Target, a nuclear pore complex subunit from Cytophagales: MYTAKGTESSPEIHLDFQKGLFRISGKSIPENPWEVYQPILDHLAEYQKAPISDTILEIELEFFNTSSSKMLLDIINELEKIHAANKSNVLIKWMYNDEDMMEVGEDFKYLLSVPFELINVS

Starting minibinder: NMTEEEALEPARDFIVEAAGQPSDPDEWRRLILGNPELYSEAVLEALMRIGSRRIRSLARELKEEYDAKQ

The two are predicted to dock like this:
Amino acid sequence: MYTAKGTESSPEIHLDFQKGLFRISGKSIPENPWEVYQPILDHLAEYQKAPISDTILEIELEFFNTSSSKMLLDIINELEKIHAANKSNVLIKWMYNDEDMMEVGEDFKYLLSVPFELINVS
Amino acid sequence: NMTEEEALEPARDFIVEAAGQPSDPDEWRRLILGNPELYSEAVLEALMRIGSRRIRSLARELKEEYDAKQ
């Protein structure tokens, strides 16, 4: 299991490899996005070797910047590869509480072929 | 002159960058207009094909302006 505590500029992260349940939530405007997101990519590189049958990534961000957006796409692409290889049934859950974040979720959904749900949590 | 296929990559790159910014149509408009690689017929058409509703709306407006100047 991997966890990171959220701050005013970096998200809370929870990766439960035994349950296949991953969560990124809060705010993401870090000065160094690599320090925030590279650990997730490193863990996924190991997870993809023997993933659990069902994998869920929950994203519930109030806001994020462009560098975080690129790292989030990298993470989702790695899960998309696991899904396409039939190693796990992957679902991305984009949780939003306003129309702006809903529309951002639609932007990602249109770009991707992995199962991707937009969930209103208002 | 960029081909339709070549335009997909810069169009996808713009969408990812736009997702990481506040909803500010004037800023997105400025980013496209200020980048010759993005402000082209091929990229605007690619954005209209692969973008979500809000991206397509912006691309359509800019494409109309682009055509009017040609």

All structures and binding effects here, however plausible, were computed rather than measured.

## Trial 1

The binder edits were p.Ile50Pro and p.Arg54Ala. In helix 3, Ile50 grazed target Tyr110 and Leu111; in helix 4, Arg54 lay against target Glu103 and formed a salt bridge with Asp107. Predicted binding deteriorated sharply versus the starting design, which remained the incumbent. No reliable bound arrangement emerged. Losing the charge pair or straining a helix with proline could each have been responsible.

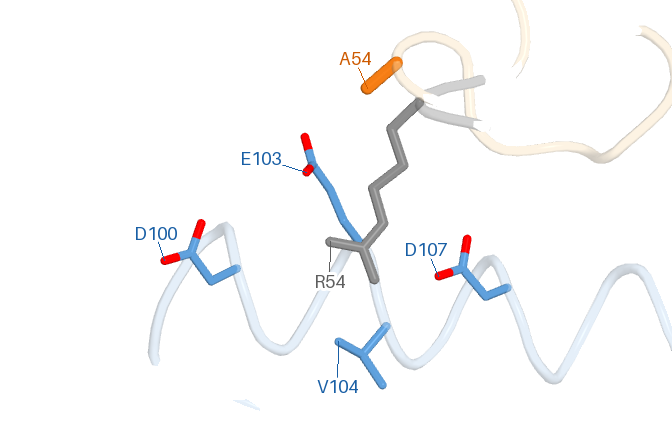
p.Arg54Ala overlaid on the earlier pose near target Glu103 and Asp107, with the old side chain gray, the new orange and target residues blue. In every panel, a dashed line is a polar contact in that particular model; the text counts only contacts that most of the models share.

## Trial 2

The edit p.Ser52Glu replaced a binder loop serine that nestled against target Glu106, Asp107 and Tyr110 and hydrogen-bonded to Asp107. Scoring it suggested far poorer predicted binding. The variant had no dependable placement, probably because a longer, negative side chain suited neither the space nor its acidic neighbors.

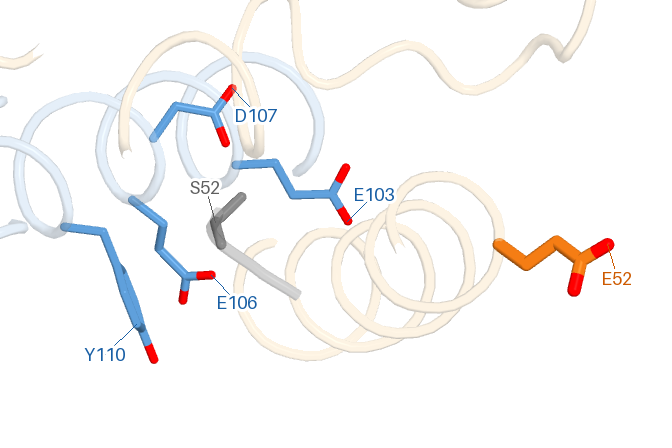
p.Ser52Glu overlaid on the earlier pose beside target Glu106, Asp107 and Tyr110.

## Trial 3

The edits p.Pro10Leu and p.Gly34Asn changed binder residues in helices 1 and 2, neither in steady contact with the target. They yielded a binder predicted to grip more firmly, which became the incumbent. The new residues also stayed off the target. Replacing proline and glycine may have steadied the helices, though neither edit was tested alone.

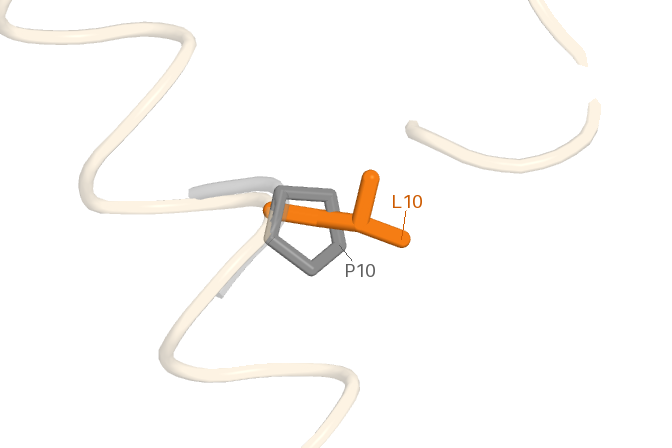
p.Pro10Leu, with no target residue close enough to draw.

## Trial 4

Here p.Arg54Ala came alone, removing a binder arginine that now formed salt bridges with both target Glu103 and Asp107. Predicted binding fell far below the incumbent's, and the model could not confidently dock the variant. Alanine's methyl group offered neither reach nor charge, so the arginine had probably anchored the binder to this acidic patch.

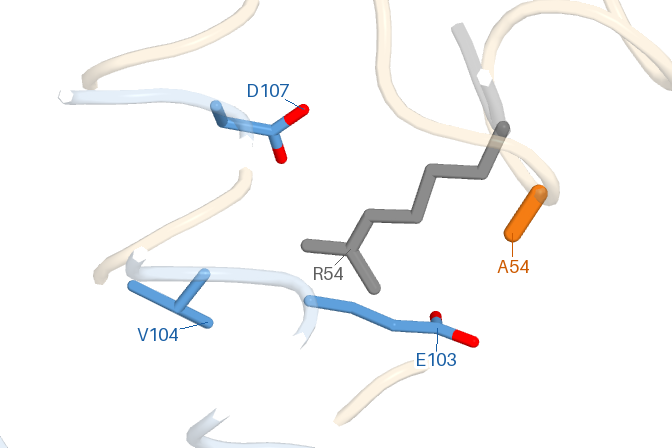
p.Arg54Ala near target Glu103, Val104 and Asp107.

## Trial 5

The binder edits p.Arg54Val and p.Ile55Ser replaced that same arginine and its helix 4 neighbor, which brushed target Asp107. Scoring the pair pointed to much weaker predicted binding. No trustworthy complex formed. Valine, like alanine, could not pair with the acids, which may have sufficed whatever the serine did.

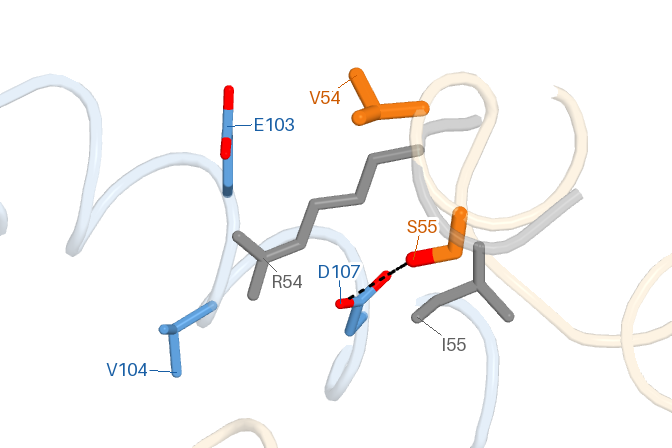
p.Arg54Val and p.Ile55Ser near target Glu103, Val104 and Asp107.

## Trial 6

The edit p.Ala19Glu changed a helix 1 binder residue that rested on target Phe108. It yielded a binder expected to hold far less firmly than the incumbent, with no settled position on the target. The site beside the aromatic ring probably had little room for a larger side chain, and burying a charge would have added to the cost.

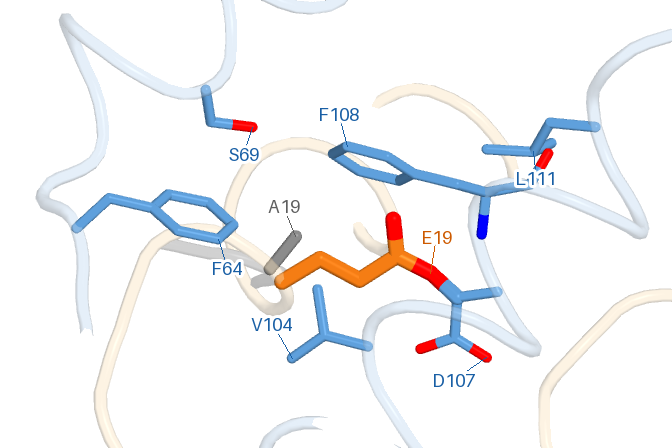
p.Ala19Glu amid target Phe64, Val104, Asp107 and Phe108.

## Trial 7

The edits were p.Val16Thr and p.Gly51Arg. Binder Val16, in helix 1, touched target Ser69, Lys70 and Leu73, with a backbone hydrogen bond to Ser69; loop residue Gly51 skimmed target Tyr110. Predicted binding deteriorated greatly, and the docking became uncertain. Threonine may have made a greasy contact too polar, or arginine may have crowded the loop.

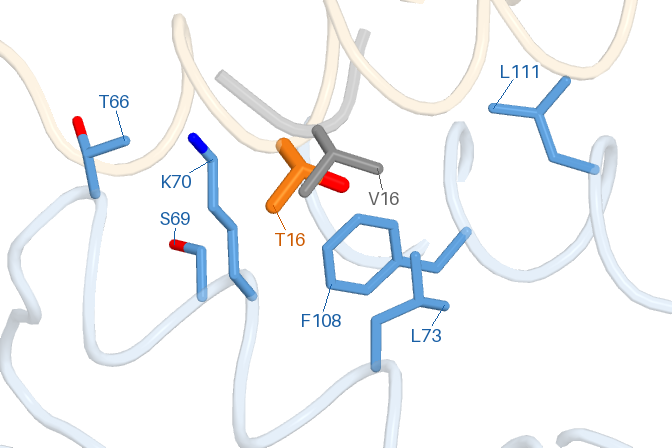
p.Val16Thr near target Ser69, Lys70 and Leu73.

## Trial 8

This trial combined p.Glu17Gln and p.Arg56Leu. Binder Glu17, in helix 1, lay against target Thr66 and hydrogen-bonded to it through the backbone; Arg56, in helix 4, just reached target Tyr110. Scoring suggested essentially unchanged predicted binding, so the incumbent stayed. Gln17 kept those Thr66 contacts, Leu56 had no steady partner, and binder Gln21 gained a backbone hydrogen bond with target Phe64. Neither original charge appeared essential.

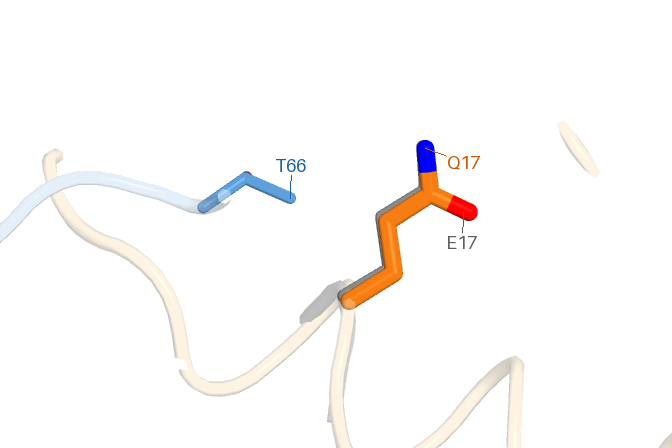
p.Glu17Gln beside target Thr66.

## Trial 9

The edits p.Arg30Gln and p.Met48Phe altered binder helices 2 and 3 at positions without lasting target contact. They yielded a binder modelled to grip more firmly, and both were carried forward. Neither new residue engaged the target, but binder Arg53 gained a salt bridge with target Glu106. A small shift in the binder's own packing might have brought those charges together.

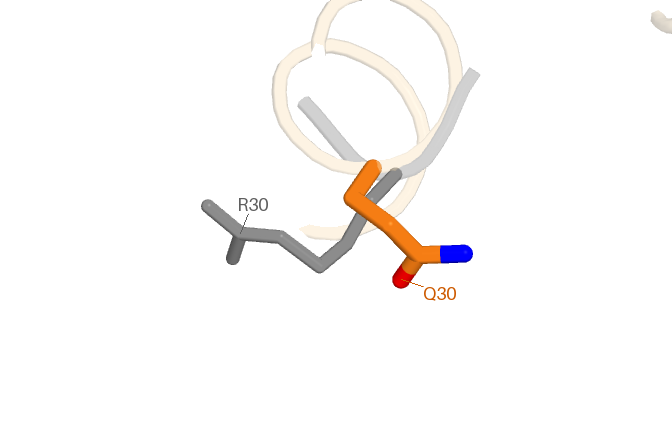
p.Arg30Gln, with no target residue within drawing distance.

## Trial 10

The edits p.Ile15Val and p.Glu17Arg both lay in binder helix 1. Ile15 leaned on target Leu111, while Glu17 held its Thr66 contacts and, in this incumbent, a salt bridge with target Lys70. Predicted binding deteriorated steeply. Val15 touched Asp107 and Leu111; Arg17 still touched Thr66 but lost the hydrogen bond and the bridge. Repulsion from Lys70 or a looser fit by the smaller valine could have explained the drop.

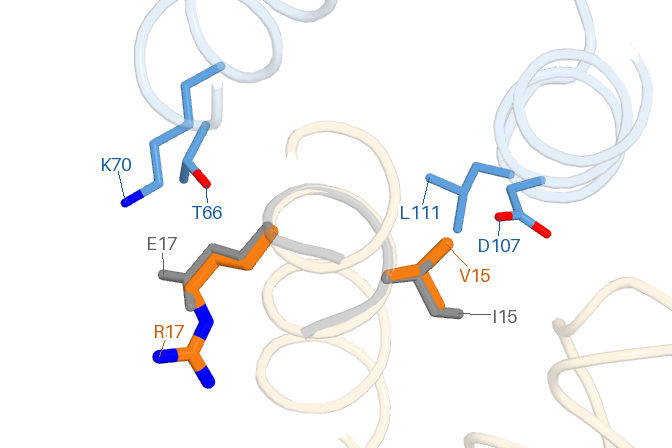
p.Glu17Arg and p.Ile15Val near target Thr66, Lys70, Asp107 and Leu111.

## Trial 11

The edit p.Ser23Trp enlarged a binder loop residue that had no steady target contact. Scoring indicated better predicted binding, making this the incumbent. Trp23 did not engage the target either, but binder Gln21 gained a hydrogen bond to target Thr66, while Glu17 lost its contact and salt bridge with Lys70. Tryptophan may have repositioned the loop, and the bridge appeared dispensable.

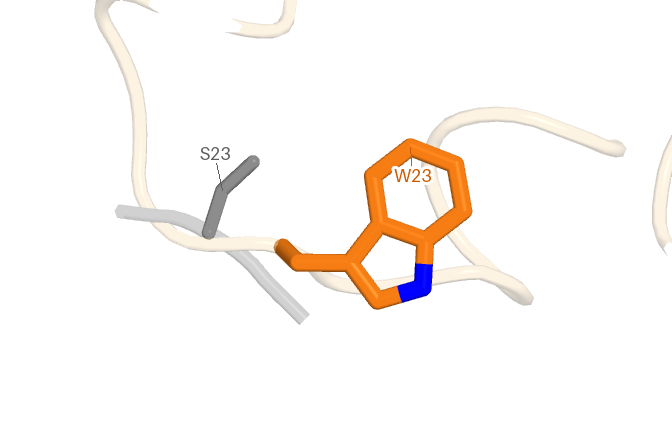
p.Ser23Trp, with no target residue near enough to show.

## Trial 12

The edit p.Ile15Leu swapped isomers at a binder position that pressed against target Asp107 and Leu111. It yielded a binder predicted to grip far less firmly, with no convincing bound arrangement. Since size and greasiness were preserved, shape probably mattered: leucine branches one carbon farther from the backbone.

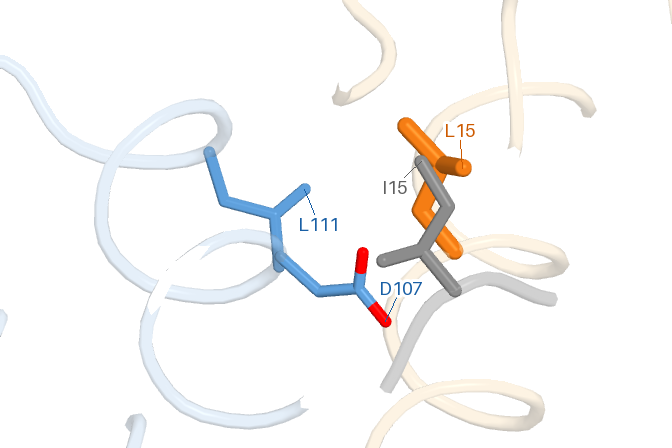
p.Ile15Leu beside target Asp107 and Leu111.

## Trial 13

The edits p.Leu33Gln and p.Pro36Leu changed binder helix 2 and the following loop, where neither residue steadily met the target. Predicted binding improved over the incumbent, and both were kept. The new residues likewise stayed clear of the target, so the contacts did not explain the gain.

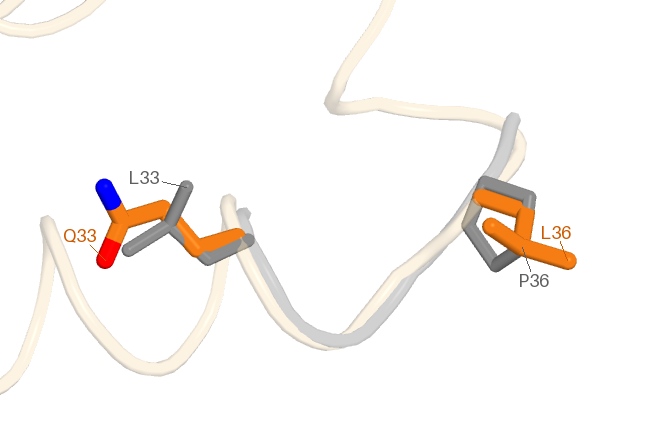
p.Leu33Gln and p.Pro36Leu, with no target residue close enough to draw.

## Trial 14

The edits p.Gly51Tyr and p.Ser52Lys replaced the binder glycine that skimmed target Tyr110 and the serine that hydrogen-bonded to target Asp107. Scoring them suggested much poorer predicted binding, and the variant could not be placed reliably. Lysine's charge suited the nearby acids, but either enlarged side chain may have overfilled this close-fitting loop.

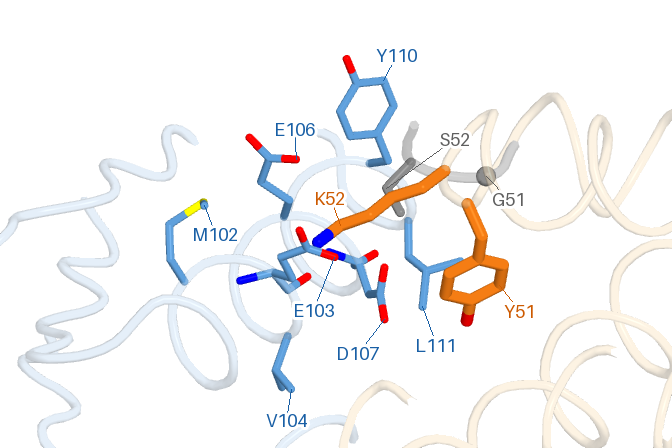
p.Ser52Lys and p.Gly51Tyr overlaid on the earlier pose near target Glu106, Asp107 and Tyr110.

## Trial 15

The edits p.Ala19Ile and p.Ser52Asn altered the binder's contact with target Phe108 and its hydrogen bond to target Asp107. They yielded a binder expected to grip much less firmly than the incumbent. No credible complex emerged. Crowding fitted this result and the earlier substitutions at both positions, though these edits could not be separated.

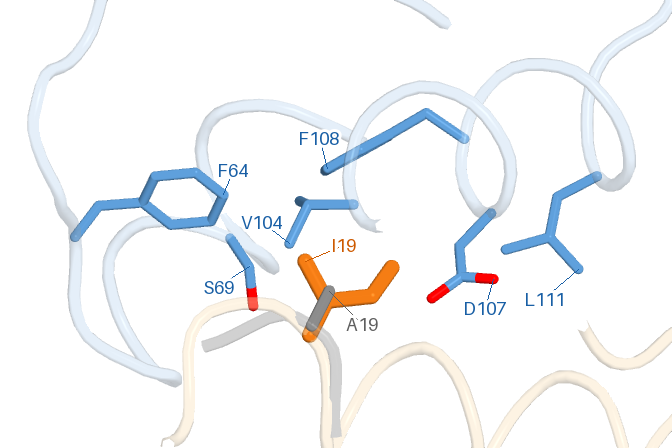
p.Ala19Ile amid target Phe64, Val104, Phe108 and Leu111.

## Trial 16

The edits p.Ile55Ser and p.Arg56Asn changed binder helix 4 residues that lightly touched target Asp107 and Tyr110, respectively. Predicted binding deteriorated heavily, leaving the pose unresolved. Such slight contacts hardly explained it. Serine and asparagine are modest helix formers and may have loosened the helix carrying Arg54.

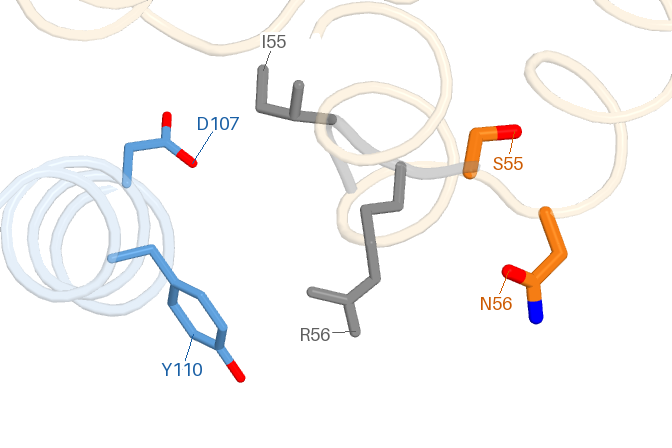
p.Arg56Asn and p.Ile55Ser overlaid on the earlier pose near target Asp107 and Tyr110.

## What the predictions favored

The best design came from trial 13, with a confidently modelled interface and far better predicted binding than the start. It carried p.Pro10Leu, p.Ser23Trp, p.Arg30Gln, p.Leu33Gln, p.Gly34Asn, p.Pro36Leu and p.Met48Phe.

Final sequence: NMTEEEALELARDFIVEAAGQPWDPDEWRQLIQNNLELYSEAVLEALFRIGSRRIRSLARELKEEYDAKQ

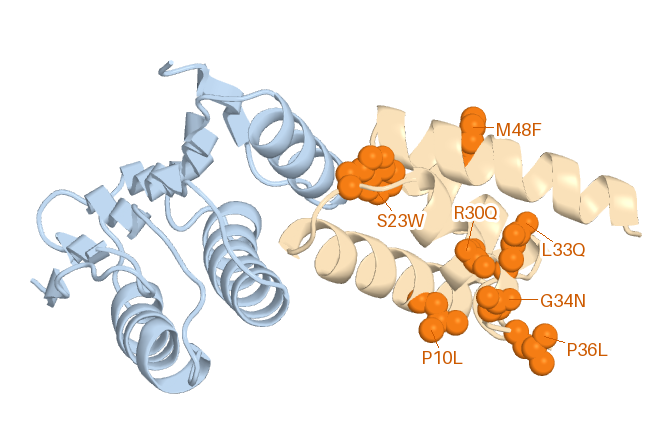
The whole final complex, with the target pale blue, the binder pale orange and side chains differing from the start as orange spheres.

Every retained edit lay outside the direct contacts, so the predictions favored refining the scaffold while preserving its binding face. On binder helix 1, that meant branched Ile15 against target Asp107 and Leu111, nonpolar Val16 against Ser69, Lys70 and Leu73, and small Ala19 against Phe108. Binder Glu17 and Gln21 hydrogen-bonded to target Thr66, with glutamine apparently tolerated at 17, and binder Ile50 rested on target Leu111. The target's acidic patch favored a small hydrogen-bonding Ser52 at Asp107 and a long, positive Arg54 bridging Glu103 and Asp107.

The predictions argued against leucine at binder position 15, glutamate at 19 or 52, and removing Arg54. Less certainly, since the edits came in pairs, they disfavored other bulk at 19, 51 or 52, valine at 15, threonine at 16, arginine at 17, proline at 50 and serine at 55.